Interviewer: The target is an ester cyclase from Chloroflexota: MAPGRGRKMSKENKDIVRRFLTELQNNKNLEIINELVSDDFVGHTAEIRGTAELKKVVGDNLSAFPVATITIEAQASEDDLVFTRYTTEGVHEGVYRGVAPTMEPVSYTVDTIHHLAGGKITEGWRIVDRLDIVHQIGAVT

The starting minibinder is: MTEEERLELLQMLKRDRPIMKAIRSKLRRMGLKDDADEVSAYLKDVEDFMEENKDVKGFNPYDF

Folding the sequences together gives this model.
């Protein structure tokens, strides 16, 4: 990473992703997608194309965990990529992937990578430790 | 966990595998070797779980 340029762009890109995640997840602000995400967006985890589809997917997820909040634990950037690790804390209050609500508290880590261009998020990758979640809600022992 | 819920979990884990590999590759490119190794460890846990459940009706770990 070139000194001057890389340092400035990496701080800006990390800030954009941090604002995207916290507005979306903590403030339930779906409209942040219009501001920070490219119309050409590709989300690889759910094969999302474009901002309208992203809003639908996120809206569905928020319905399953309406009171969940995230805390960003770490961020790193290189070139146009931002890695973010965050913890989600919430209660399993809605149907999650066919599993009826258990009302169990959950706390789990999410790893994301976002690609940015021109100050906007253009691609996303996301993994969740799903085995940890199902152990916490008592679905697998 | 119901049989249907277990199958859905298995299908989600199967779809996660290529995403985990992509994230690991990008973390390595970013010089974040320790974080990439953590993804490798989780990937192994997922693969072990899928192998343990390879005979679940409707599940094919090798069919995409």
């Amino acid at each position: 990473m070139a000194p001057g340029r890389g340092r400035k762009m990496s701080k800006e890109n990390k800030d954009i992703v941090r604002r995207f995640l916290t507005e979306l997840q903590n403030n339930k602000n779906l409209e942040i997608i219009n501001e920070l995400v490219s119309d050409d967006f590709v989300g690889h985890t759910a094969e999302i194309r474009g901002t309208a589809e992203l809003k639908k997917v996120v809206g569905d997820n928020l319905s399953a965990f309406p009171v969940a909040t995230i805390t960003i634990e770490a961020q790193a950037s290189e070139d146009d990529l931002v890695f973010t690790r965050y913890t989600t804390e919430g209660v399993h209050e809605g149907v999650y992937r066919g599993v009826a609500p258990t009302m169990e508290p959950v706390s789990y880590t999410v790893d994301t990578i976002h690609h940015l261009a021109g100050g906007k998020i253009t691609e996303g990758w996301r993994i969740v430790d799903r085995l940890d979640i199902v152990h916490q809600i008592g679905a697998v022992t | 966990m119901t049989e249907e819920e277990r199958l859905e979990l298995l299908q989600m884990l199967k779809r996660d595998r290529p995403i985990m590999k992509a994230i690991r590759s990008k973390l390595r490119r970013m010089g974040l070797k320790d974080d990439a190794d953590e993804v490798s460890a989780y990937l192994k846990d997922v693969e072990d779980f899928m192998e343990e459940n390879k005979d679940v009706k409707g599940f094919n770990p090798y069919d995409f």

Designer: None of these binders has been made or tested, so every structure and effect on binding is a prediction.

Interviewer: The first mutant changes the binder's E to R at position 8 and M to I at position 30. What happens?

Designer: It ranks lower than the start. Both positions lie in helix 1, where E8 rests against target R97 and M30 against target S77, E78 and L81. The mutant cannot be placed reliably, and neither change can be singled out.

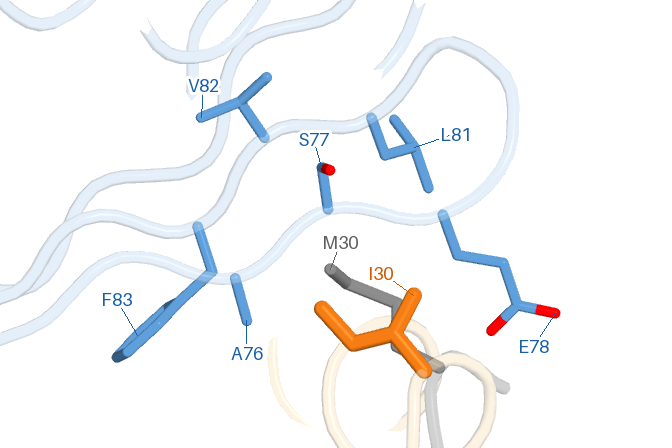
M to I at position 30 near target S77, E78 and L81, with the old side chain gray, the new one orange and target residues blue. Here and below, any dashes link polar atoms that lie close in one sampled model; the text follows the consensus of the predictions, so the two can differ.

Interviewer: What about M to V at position 1 and L to I at position 27?

Designer: The pair is predicted to be tolerated, without gain, so the start remains the running best. At the binder's tip, V1 keeps target A139 but loses V140. In helix 1, I27 keeps target F83 but loses I113.

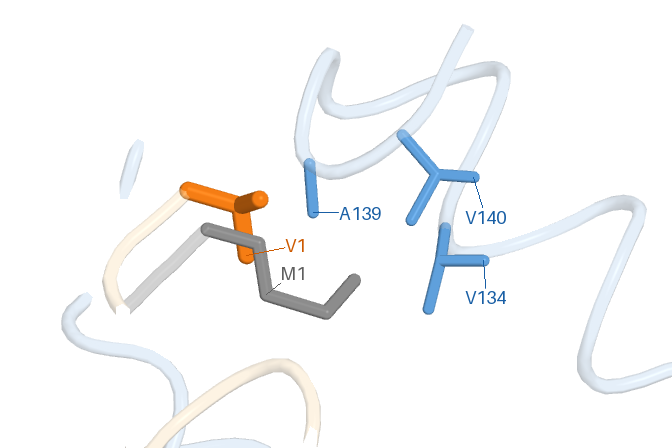
M to V at position 1, with target A139 and V140.

Interviewer: And D to Y at position 16 with K to W at position 26?

Designer: Predicted affinity falls. Helix 1 gives up D16's salt bridge to target R130 and replaces a lysine lying against target L81, I113 and W125. Lost charge or added bulk could be responsible, but there is no dependable structure to consult.

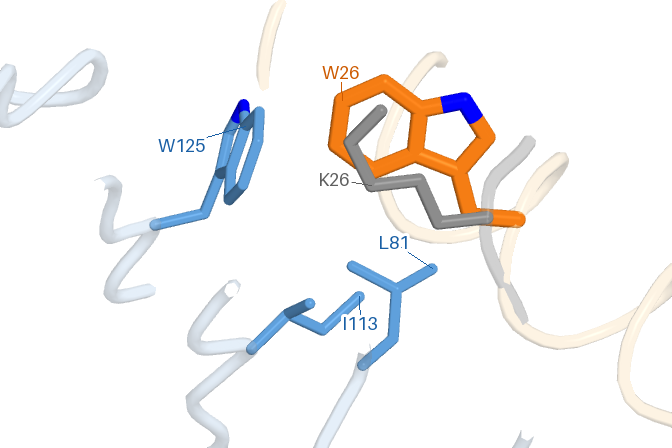
K to W at position 26, with target L81, I113 and W125.

Interviewer: How does E to K at position 8 fare with M to E at position 30?

Designer: That is computed to be unfavorable, and the binding geometry is uncertain. Lysine may repel target R97, and glutamate may repel target E78.

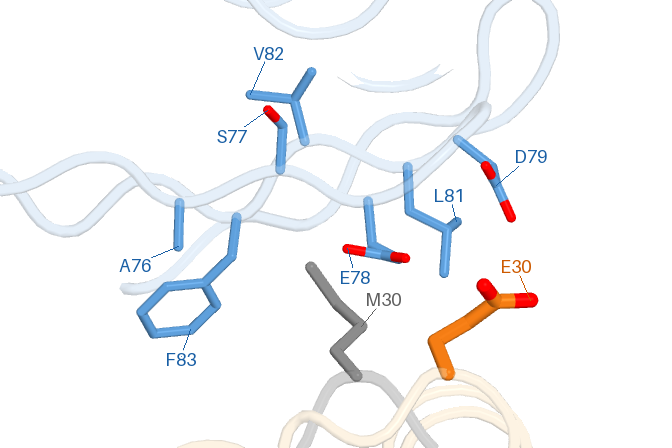
M to E at position 30, with target S77, E78 and L81.

Interviewer: What does E to K at position 38 do?

Designer: Predicted affinity rises sharply, making this the running best. In helix 2, E38 forms a salt bridge with target R85, whereas K38 lies against that arginine, positive beside positive. That would normally be a penalty, so the contacts don't explain the gain.

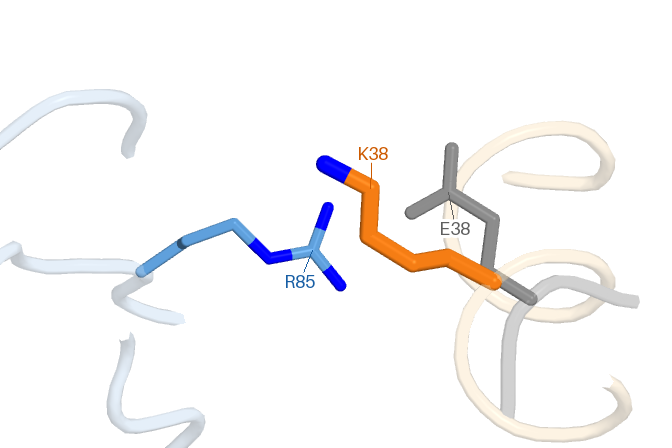
E to K at position 38, with target R85.

Interviewer: Keeping K38, what about I to L at position 19 and K to E at position 26?

Designer: The mutant ranks far lower. In helix 1, I19 nestles among target H44, T45, W125 and I127. Leucine's different branching might fit poorly, or E26 might repel target E78. Without a trustworthy structure, both are guesses.

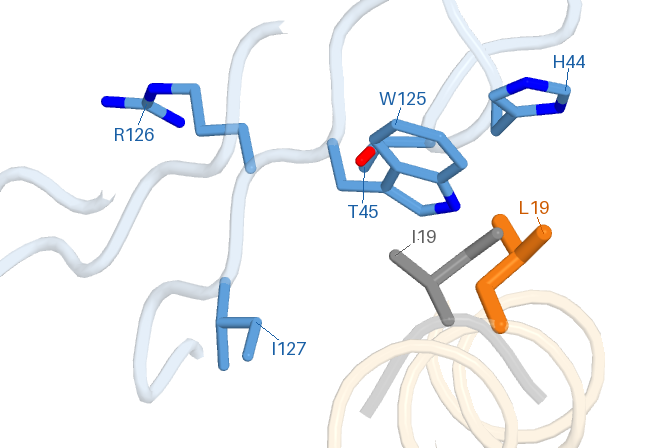
I to L at position 19, with target H44, T45, W125 and I127.

Interviewer: And R to Y at position 29 with F to Q at position 49?

Designer: They are predicted to impair binding severely, leaving no clear placement. Binder R29, in helix 1, only grazes target L81, while F49 in helix 2 meets target L131. Losing that hydrophobic contact is plausibly costly, though tyrosine could contribute.

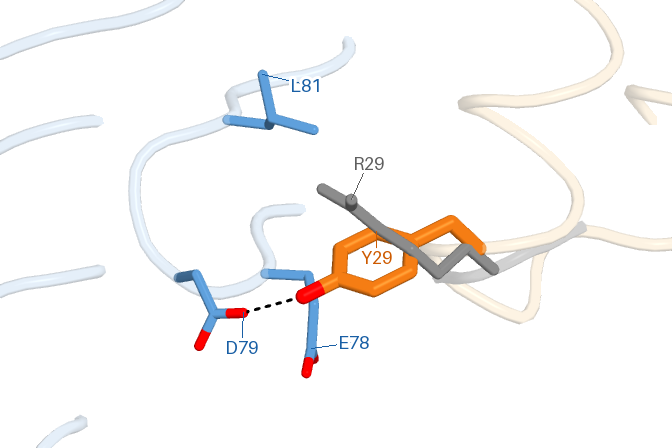
R to Y at position 29, with target E78, D79 and L81.

Interviewer: What comes of E to Q at position 5 and M to G at position 20?

Designer: This mutant ranks higher and becomes the running best. In helix 1, E5 sits against target V99 and M20 against target I127, and their replacements hardly reach those partners. Binder Y42 gains a hydrogen bond to the backbone of target V128, which may help, but neither change can take sole credit.

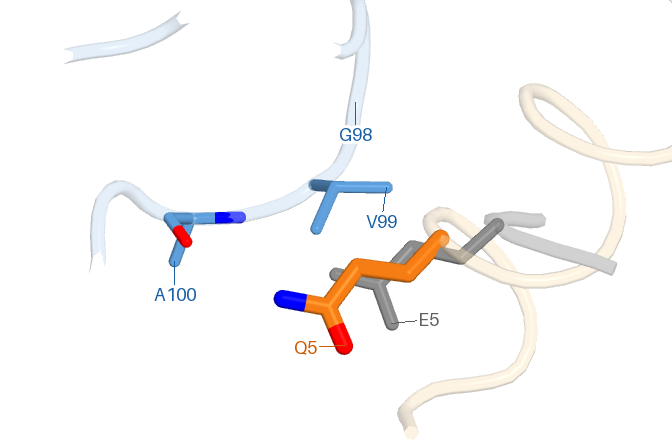
E to Q at position 5, with target G98 and V99.

Interviewer: From there, what about M to R at position 30?

Designer: It is predicted to be highly damaging. Binder M30 lies against target S77 and E78. Arginine might seem a natural partner for that glutamate, yet no reliable complex emerges. The site probably prefers a flexible, uncharged side chain.

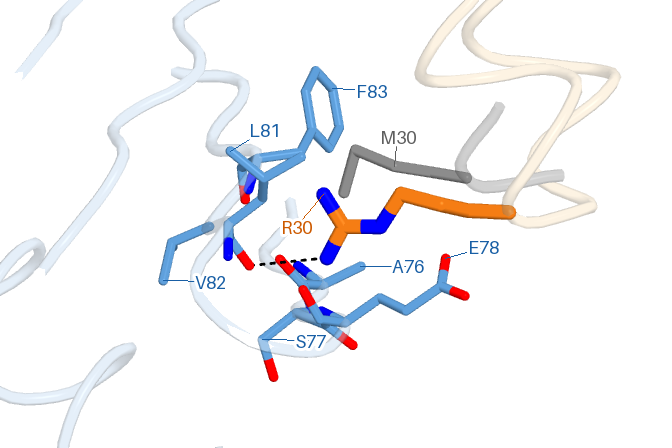
M to R at position 30, with target S77, E78 and L81.

Interviewer: Suppose M to V at position 1 comes with K to Q at position 26?

Designer: Predicted affinity holds about level, and neither is kept. Binder V1 again loses target V140. Binder Q26 retains target L81 and I113, trading contact with W125 for a hydrogen bond to E78, which may compensate.

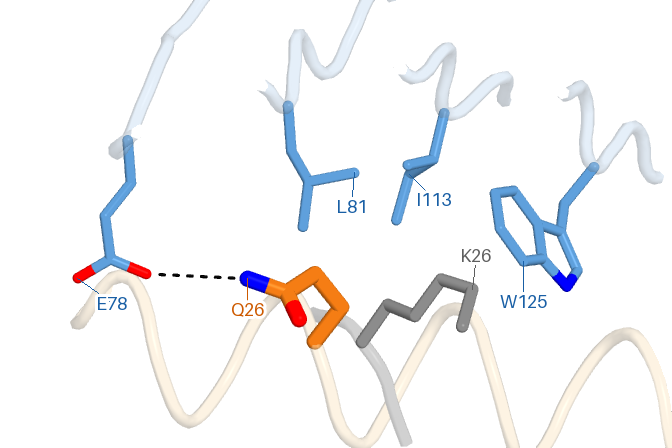
K to Q at position 26, with target E78, L81, I113 and W125.

Interviewer: And E to D at position 8?

Designer: That is predicted to improve binding and joins the running best. By now, binder E8 only brushes target R97 and G98, while D8 forms a salt bridge with R97. The shorter side chain apparently positions the same charge better.

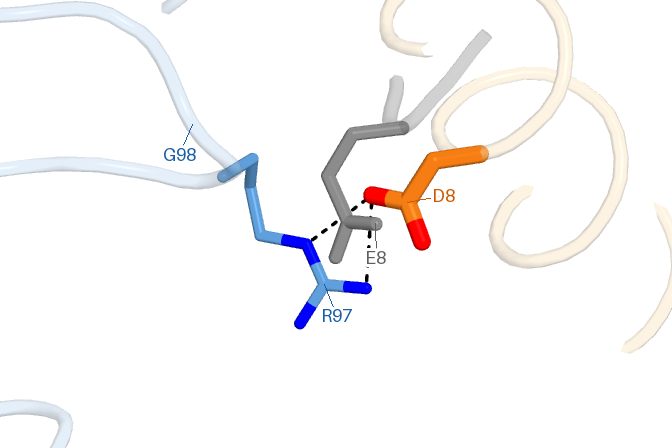
E to D at position 8, with target R97 and G98.

Interviewer: What about L to Q at position 9?

Designer: Predicted affinity falls. In helix 1, L9 contacts target V134, whereas Q9 shifts to target L131, and binder L13 loses its contact with target R130. A polar amide seems ill suited to this hydrophobic patch.

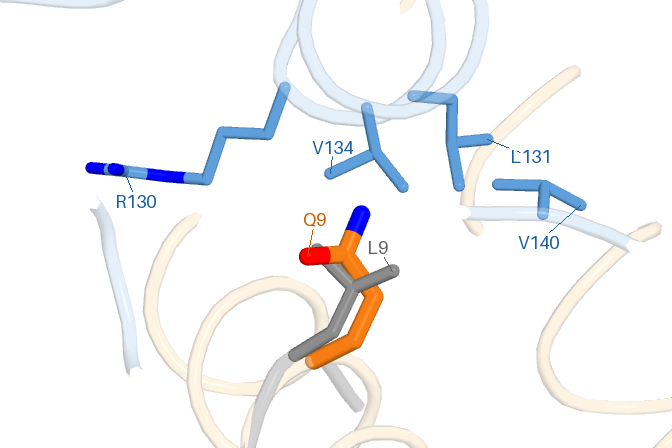
L to Q at position 9, with target R130, L131 and V134.

Interviewer: How about A to L at position 22 with I to L at position 23?

Designer: The pair is computed to be unfavorable. In helix 1, L22 settles against target W125, which alanine scarcely reaches. But binder I23 spans target I113, W125, R126 and I127, while L23 meets just D111 and I113. That loss may outweigh the added contact.

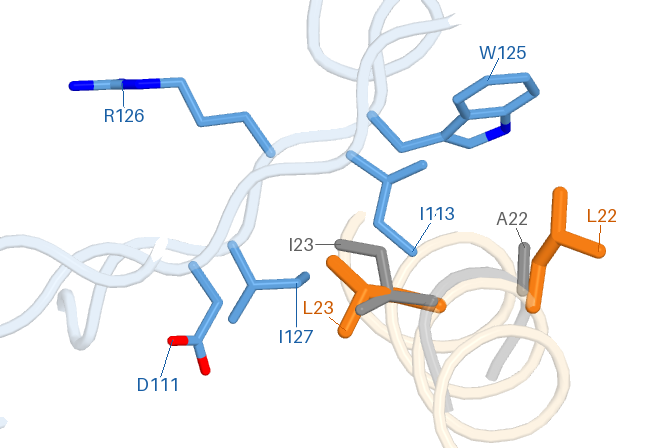
A to L at position 22 and I to L at position 23, with target D111, I113, W125 and I127.

Interviewer: And I to S at position 23 with K to M at position 26?

Designer: It ranks lower. The binder's small, polar S23 keeps only target I127, M26 loses target L81, and Y42 loses its hydrogen bond to target V128. Both mutants at position 23 suggest that isoleucine's shape matters, though neither isolates it.

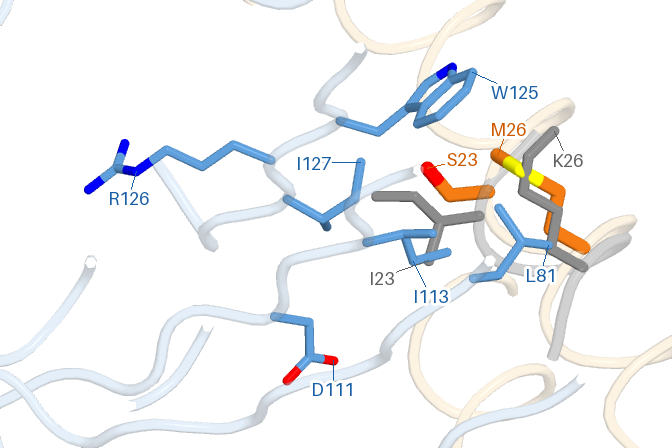
I to S at position 23 and K to M at position 26, with target L81, I113, W125 and I127.

Interviewer: What follows from M to A at position 12 and I to V at position 19?

Designer: Together they are predicted to be advantageous, and both are carried forward. In helix 1, A12 keeps target R130 but releases R97. Binder V19 keeps target W125 and I127 but releases H44 and T45. Binder R15 also ends up near the like-charged target R97, so the contacts offer no clear explanation.

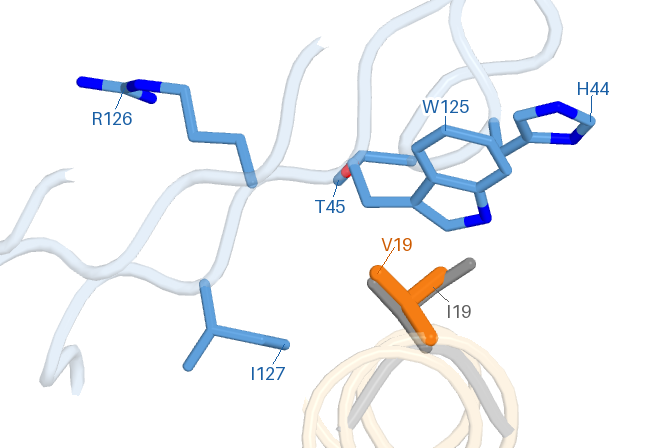
I to V at position 19, with target H44, T45, W125 and I127.

Interviewer: And K to I at position 26 with L to I at position 27?

Designer: The mutant ranks about the same, so the running best stands. Binder I26 loses target W125 and I27 loses target I113. New contacts, from binder I23 to target D111 and binder M30 to target L81 and F83, may offset that.

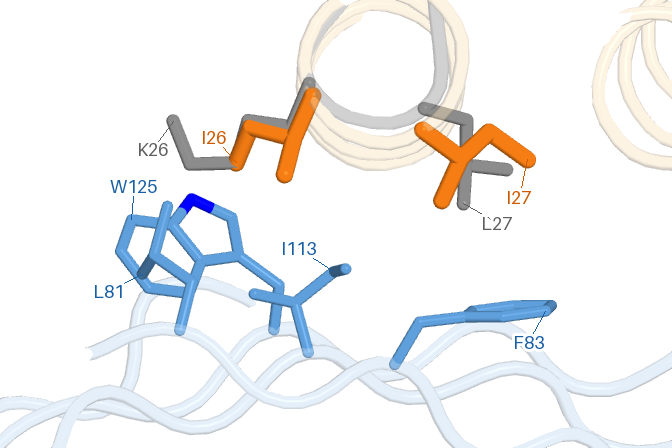
K to I at position 26 and L to I at position 27, with target L81, F83, I113 and W125.

Interviewer: Which design is best overall?

Designer: The one carrying Q5, D8, A12, V19, G20 and K38. It ranks far higher than the start, and its interface is predicted with confidence: MTEEQRLDLLQALKRDRPVGKAIRSKLRRMGLKDDADKVSAYLKDVEDFMEENKDVKGFNPYDF

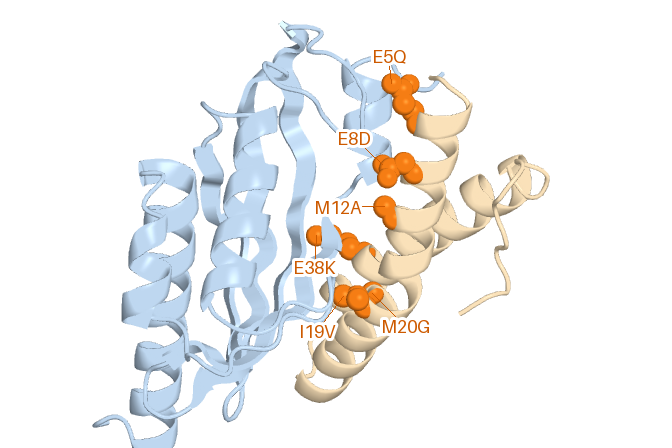
The final complex, with the target pale blue, the binder pale orange and side chains that differ from the start as orange spheres.

Interviewer: So what does this target want from a binder?

Designer: The predictions favor a hydrophobic face on helix 1: L9 against target V134, V19 and I23 against target W125 and I127, L27 against target F83, and flexible M30 beside target S77 and E78. They favor aspartates at binder positions 8 and 16, paired with target R97 and R130.

On helix 2, the favored design has D35 pairing with target R85, Y42 bonding to the backbone of target V128, and aromatic F49 against target L131. Lysine is strongly preferred to glutamate at binder position 38, for unclear reasons.

Smaller side chains do well at binder positions 12, 19 and 20, and positions 1, 26 and 27 accept some substitutions, all judged from paired changes. The predictions argue most directly against arginine at 30 and glutamine at 9, and more tentatively against positive charge at 8, other substitutes for M30, or replacing the binder's D16, I23 or F49.